The target is a ChrR-like cupin domain-containing protein from Pseudomonadota, possibly a single domain of it: MILERQQDRQWAETAIPGMRLAAVWSANADGSYFVRFDEGARFPLHDHDGWEQILMLSGRIRFGEIELSAGDTLLLQQGEQHDAQALSDATFFVAHRGNITLLD

Its binding site is a patch of strands and flanking loops, mixing hydrophobic side chains, acidic groups and exposed backbone.

The starting design is a 93-residue minibinder: GRRLELRQTGPDEFQYAGLRIRFRDGRVEVEPDPDDPDAPVFDELSEAVQEELRRRVRATAEMYADDPERFARHAGIYAQFSFQPLIDADLAQ

Predicted complex (target, then binder):
Amino acid sequence: MILERQQDRQWAETAIPGMRLAAVWSANADGSYFVRFDEGARFPLHDHDGWEQILMLSGRIRFGEIELSAGDTLLLQQGEQHDAQALSDATFFVAHRGNITLLD
Amino acid sequence: GRRLELRQTGPDEFQYAGLRIRFRDGRVEVEPDPDDPDAPVFDELSEAVQEELRRRVRATAEMYADDPERFARHAGIYAQFSFQPLIDADLAQ
Repeated sequence: MILERQQDRQWAETAIPGMRLAAVWSANADGSYFVRFDEGARFPLHDHDGWEQILMLSGRIRFGEIELSAGDTLLLQQGEQHDAQALSDATFFVAHRGNITLLD
Repeated sequence: GRRLELRQTGPDEFQYAGLRIRFRDGRVEVEPDPDDPDAPVFDELSEAVQEELRRRVRATAEMYADDPERFARHAGIYAQFSFQPLIDADLAQ
């Protein structure tokens, strides 16, 4: 059992401007984390070697051609590619199996 | 790309990409570790990326200065999504 309370959540910077992460757990290539994007932040095109489950918590994000807002979910499967761009300040949760590979 | 793993080498000590991360008395030390099997990867990085990687690893680990066990549970996320992209971008040049 792993409990991560919201008041203990800490945001680490990433190599991507305007993007921060807050980890929940990790084992090998699997895990879950939260993402915070500043408006206009962009994650480049990338590939998936497993699956990625997204739950939007706040704001709006364009994932490839699809816009997500709070409460929406998106499952990305092995071999699917997309980019992401924040249309507002936004936060979402990710659970995943496997790595991503940047293509840009 | 060369996927690098963050390894726990003791209850308060870790290795990543040629760096040793050590938790001591509520403080975090991050130093090059020539005994890390990935030390050649670190040496291949540009000096600017060496400095930025060390800074980022330290800043992230300092969030857990009093809790290396929690760092151990979280560190793989940061390795995959915060640290590895710096390495991959530099080595692709």

All structures and binding outcomes here are computed predictions, and none has been measured. Each round makes one replacement in the reference, the best design so far.

Problem: Binder I77, in helix 3, rests against target A23, S26, G31 and Y33. What happens to binding in the I77F variant?

Solution: It likely goes down sharply. No reliable pose emerges, so contacts cannot explain the loss, though a rigid ring may fit poorly here.

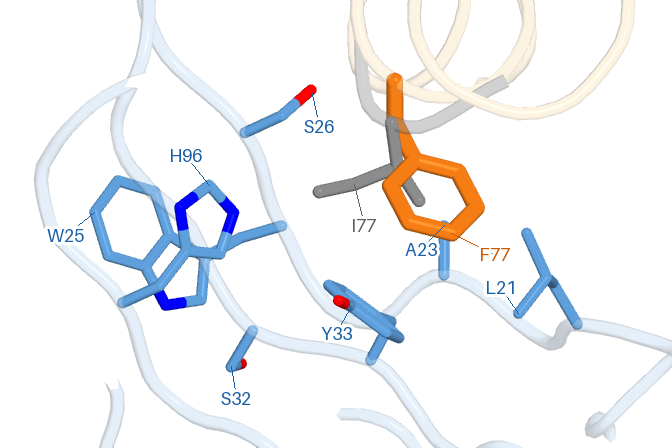
I77F near target A23, S26 and Y33, with the old side chain gray, the new one orange and target residues blue. Dashes in these pictures mark polar contacts in a single prediction; only those that persist from model to model count as bonds in the text.

Problem: Binder R27, in strand 4, has no lasting contact with the target. Does R27E disrupt association?

Solution: No, predicted association is strongly promoted, and R27E joins the reference. Binder Q80 gains a hydrogen bond to the target's G98 backbone and loses its packing against N99. E27 itself makes no steady contact, so the interface does not readily explain so large a gain.

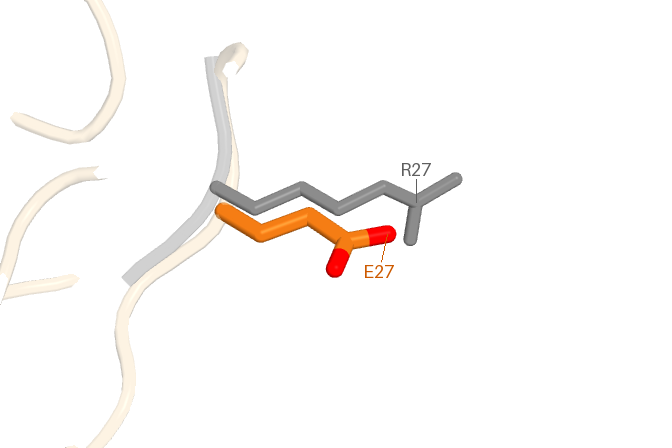
R27E, with no target residue close enough to draw.

Problem: Binder Y78, in helix 3, lies against target A12, L21 and A23 and hydrogen-bonds to the A23 backbone. Does Y78I undermine what the reference does well?

Solution: Yes, it undermines predicted binding. Isoleucine keeps only the A12 contact, probably because it lacks tyrosine's reach and hydroxyl.

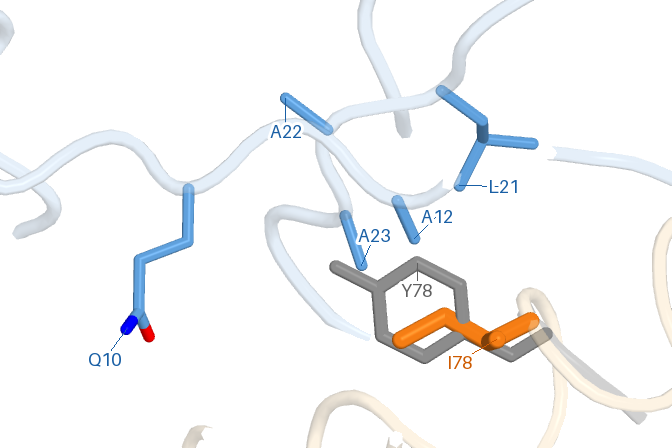
Y78I with target A12, L21 and A23.

Problem: Binder S82, in helix 3, touches target T14 and hydrogen-bonds to the E13 backbone. Does S82R make the binder bind better?

Solution: No, it is predicted to bind far worse. Arginine keeps the bond and leans on target A12 and E13, but binder M63 and H74 lose contacts. Its bulk may shift the surrounding interface.

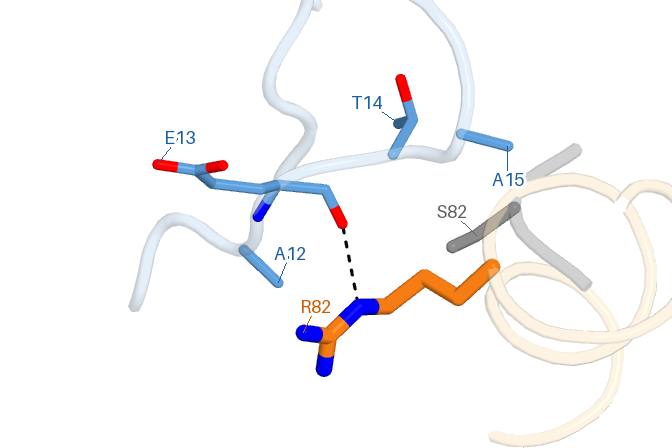
S82R with target A12, E13 and T14.

Problem: Binder R70, in helix 3, forms a salt bridge with target E4 and hydrogen-bonds to Q10 and the D8 backbone. What happens to binding with R70E?

Solution: It likely falls steeply. Glutamate only grazes target V24, and binder R73 and H74 also lose their hold on E4. Repulsion between the acidic side chains is a plausible cause.

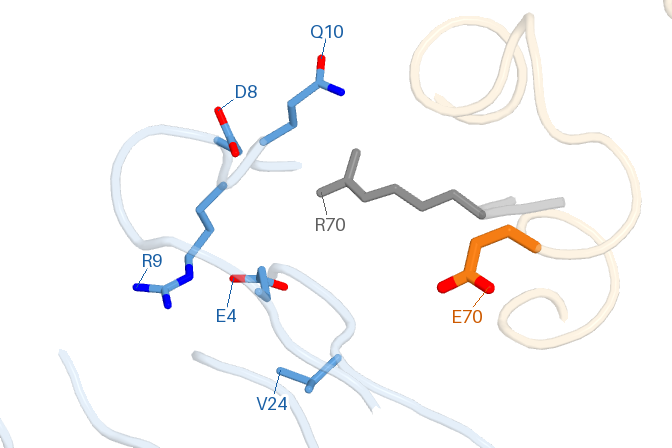
R70E with target E4, D8, Q10 and V24.

Problem: Binder M63, in helix 2, lies along target Q10, W11 and A12, its backbone hydrogen-bonded to Q10. Does M63R disrupt association?

Solution: Yes, modelled association is severely disrupted. The binder takes a different pose, with arginine against target T101. The original seat may not accommodate a long, charged side chain.

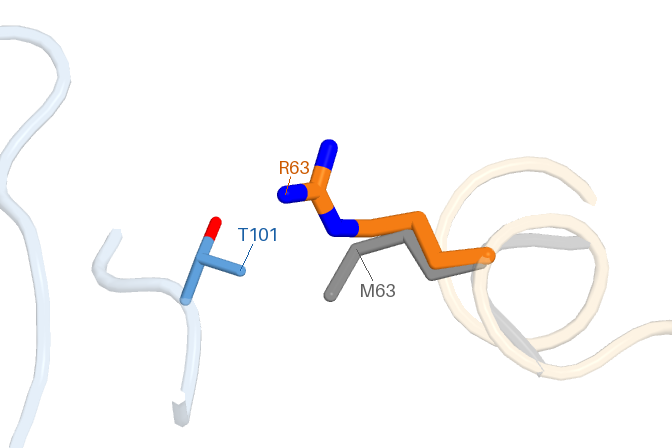
M63R near target T101, with the old binder laid onto the new pose.

Problem: Binder I77 sits among target A23, S26, G31 and Y33. Does I77Y undermine that fit?

Solution: Yes, predicted binding is far weaker. Tyrosine does reach further, meeting target L21 and hydrogen-bonding to H96 and the W25 and S32 backbones, but binder M63, H74 and G76 lose contacts. The ring seems to find room at its neighbours' expense.

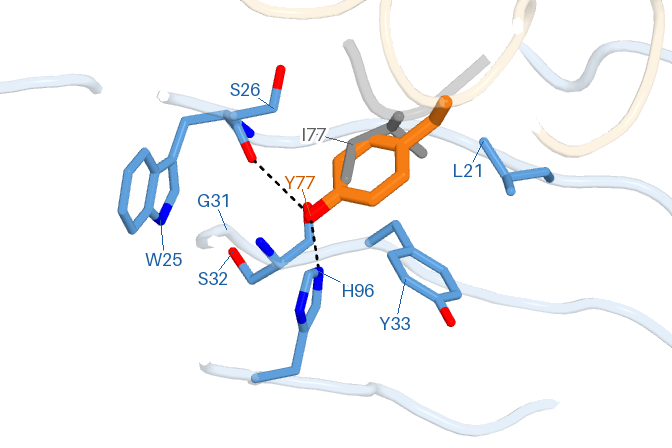
I77Y with target L21, W25, S32 and H96.

Problem: Binder H74, in helix 3, nestles against target E4, A23 and V24, hydrogen-bonding to E4 and the V24 backbone. Does H74N improve binding?

Solution: No, it is expected to bind worse. Asparagine touches A23 and bonds to the target's W25 backbone instead. It is probably too short to link E4 and V24.

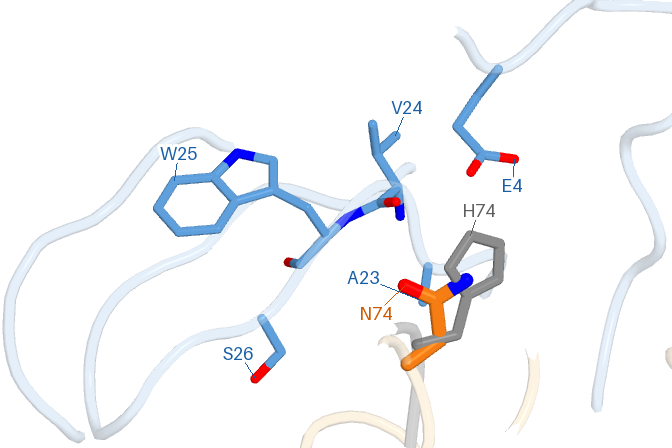
H74N with target E4, A23, V24 and W25.

Problem: Binder Q80, in helix 3, hydrogen-bonds to target N99 and the G98 backbone. What happens to binding in the Q80M variant?

Solution: It likely drops a long way. The pose is too uncertain to read, but methionine lacks the amide that presumably secures this target loop.

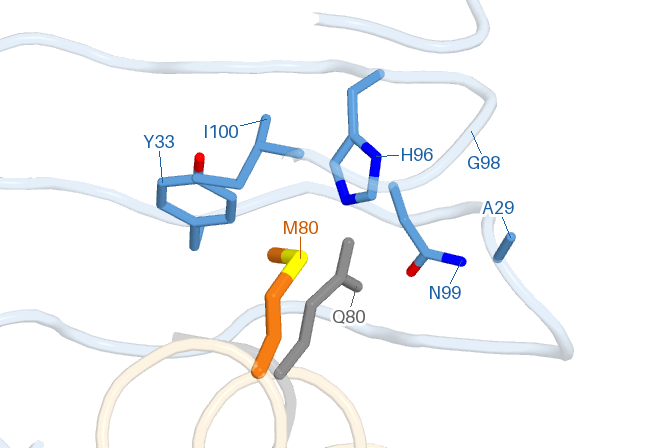
Q80M with target G98, N99 and I100.

Problem: Binder G76, in helix 3, hydrogen-bonds through its backbone to target S26. Does G76S disrupt association?

Solution: Yes, predicted association suffers greatly. Serine only brushes S26, binder I77 leaves target G31, and binder Q80 loses its bonds to G98 and N99. Even a small side chain may prevent the helix from sitting close.

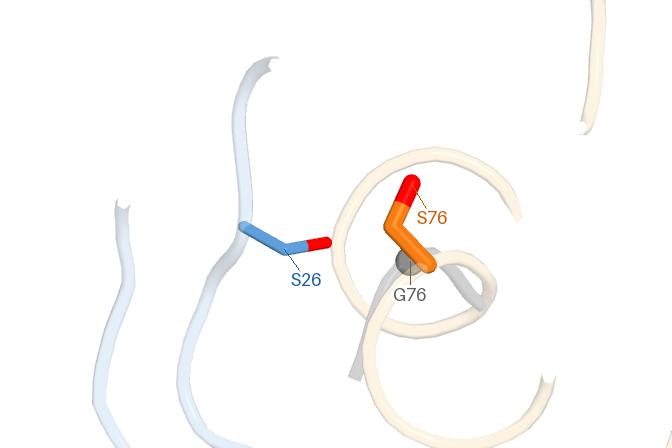
G76S with target S26.

Problem: Binder H74 links target E4 and V24 while touching A23. Does H74W undermine the reference?

Solution: Yes, computed binding is much poorer. There is no dependable pose to inspect, though tryptophan is plausibly too large for histidine's place.

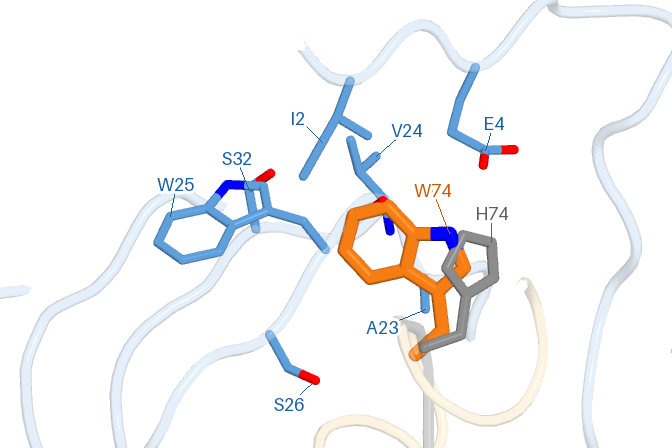
H74W laid onto the earlier design's pose, near target E4, A23 and V24.

Problem: Binder H74 combines packing with hydrogen bonds to target E4 and V24. Does H74V make the binder bind better?

Solution: No, it is predicted to bind far worse. Valine meets target A23 and V24 without hydrogen bonding, and binder R73 loses its salt bridge to E4. Packing alone seems insufficient, which fits the milder loss with polar asparagine.

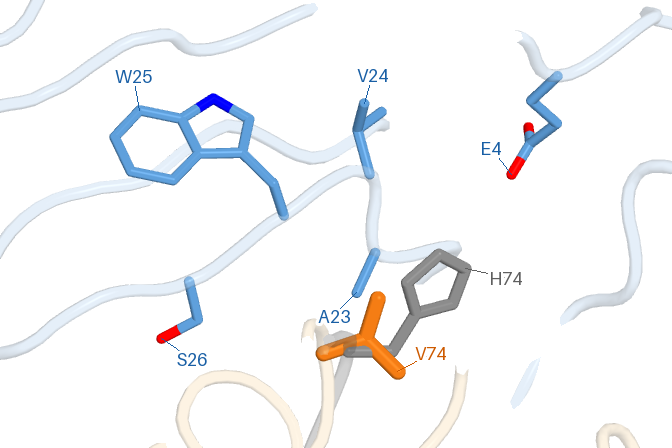
H74V with target E4, A23 and V24.

Problem: Binder Q80 makes polar contacts with target G98 and N99. What happens to binding with Q80L?

Solution: It likely goes down heavily. Leucine just skims target I100, and binder F81 loses H96 while gaining other contacts. As with methionine, a hydrophobic side chain appears unable to stand in for the amide.

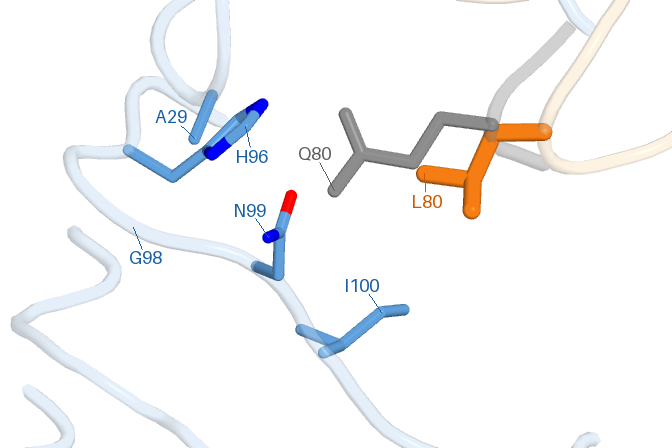
Q80L with target G98, N99 and I100.

Problem: Binder Y78 covers target A12, L21 and A23 and bonds to the A23 backbone. Does Y78L disrupt association?

Solution: Yes, modelled association is greatly weakened. Leucine scarcely reaches A12 and L21, and the tyrosine's bond is gone. Together with isoleucine, this suggests that hydrophobicity alone is not enough here.

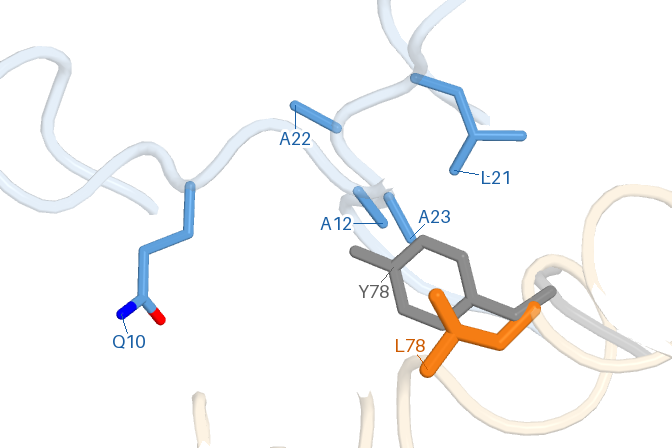
Y78L with target A12, L21 and A23.

Problem: Binder I77 still contacts target A23, S26, G31 and Y33. Does I77F undermine the reference now that it carries R27E?

Solution: Yes, predicted binding is again far worse, with no trustworthy pose. Along with the tyrosine result, this points to a space ill suited to aromatic rings.

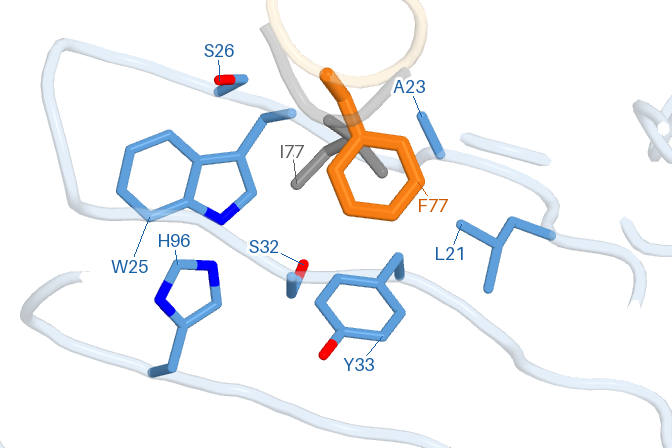
I77F with target A23, S26 and Y33.

Problem: Binder R55, in helix 2, forms a salt bridge with target E13. Does R55Q improve binding?

Solution: No, it is expected to bind much worse. Glutamine makes no lasting contact, binder R3 lets go of target N99, and binder M63 loses its bond to Q10. The positive charge may help position the binder.

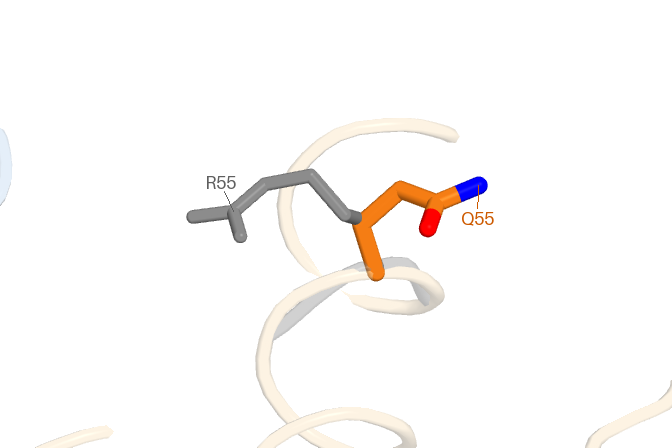
R55Q, with the old binder laid onto the new pose and no target residue close enough to draw.

Problem: Binder P85, in helix 3, only grazes target A15. What happens to binding in the P85I variant?

Solution: It likely goes up, and P85I joins R27E in the reference. Isoleucine settles against target I16, F43 and L102, although binder S82 loses its bond to the E13 backbone. Covering this hydrophobic patch probably drives the gain, and removing proline may also ease the helix.

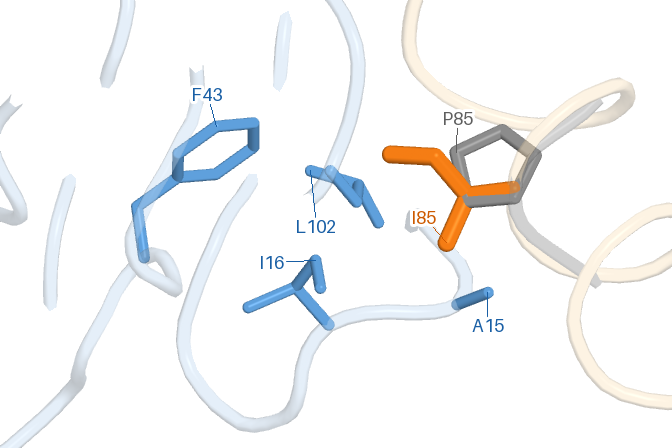
P85I with target A15, I16, F43 and L102.

Problem: Binder A75, in helix 3, lightly touches target S26. Does A75S disrupt association?

Solution: Yes, predicted association is strongly disrupted. Serine touches S26 just as lightly, so its own contacts do not explain the loss. Binder R56, H74 and I77 lose some packing, perhaps because serine supports a helix less well than alanine.

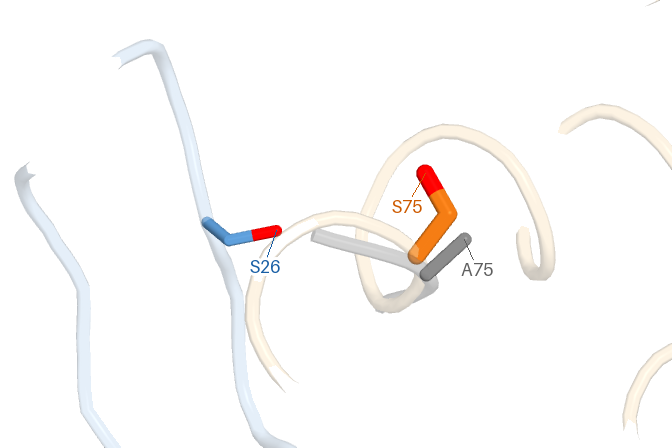
A75S with target S26.

Problem: Binder M63 rests along target Q10, W11 and A12. Does M63Q undermine what the reference does well?

Solution: Yes, computed binding weakens. Glutamine retains the backbone bond to Q10 and the A12 contact, but trades packing against Q10 and W11 for a hydrogen bond to the W11 backbone. Taken with arginine, this suggests a preference for a nonpolar side chain.

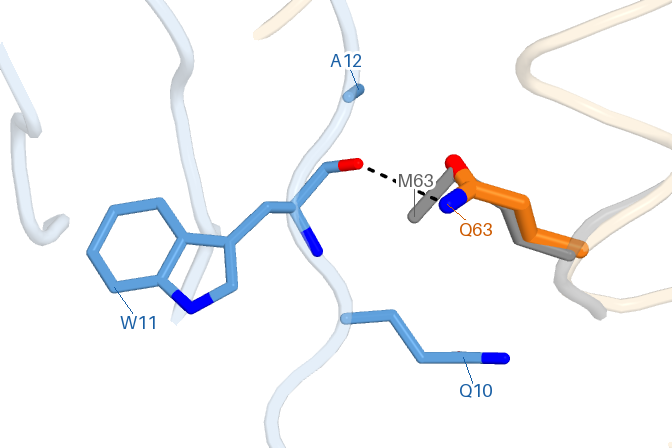
M63Q with target Q10, W11 and A12.

The best design overall is R27E/P85I, with a confidently modelled interface and far better predicted binding than the start: GRRLELRQTGPDEFQYAGLRIRFRDGEVEVEPDPDDPDAPVFDELSEAVQEELRRRVRATAEMYADDPERFARHAGIYAQFSFQILIDADLAQ

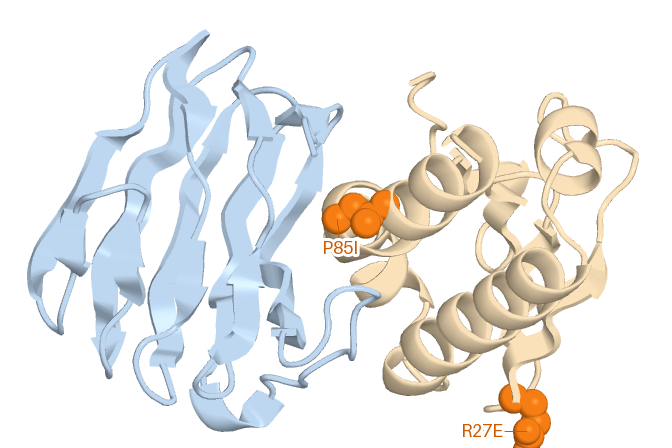
The final complex, with the target pale blue, the binder pale orange and the R27E/P85I side chains as orange spheres.

The predictions favor a binder that lays helix 3 closely against the target. Its hydrophobic contacts come from isoleucine at 77, tyrosine at 78 with its bond to the target backbone, the untested F81, and isoleucine at 85 against target I16, F43 and L102. Its polar anchors are R70, R73 and H74 around target E4, and Q80 at the target's G98 and N99. Binder positions 75, 76 and 82 do best as alanine, glycine and serine.

Outside that helix, the predictions favor methionine at 63, glutamate at 27 for reasons that remain unclear, and arginine at 55, although its salt bridge is not among the final contacts. They disfavor aromatic rings at 77, aliphatic substitutes at 74, 78 or 80, polar ones at 63 or 75, negative charge at 70, and added bulk at 74, 76 or 82.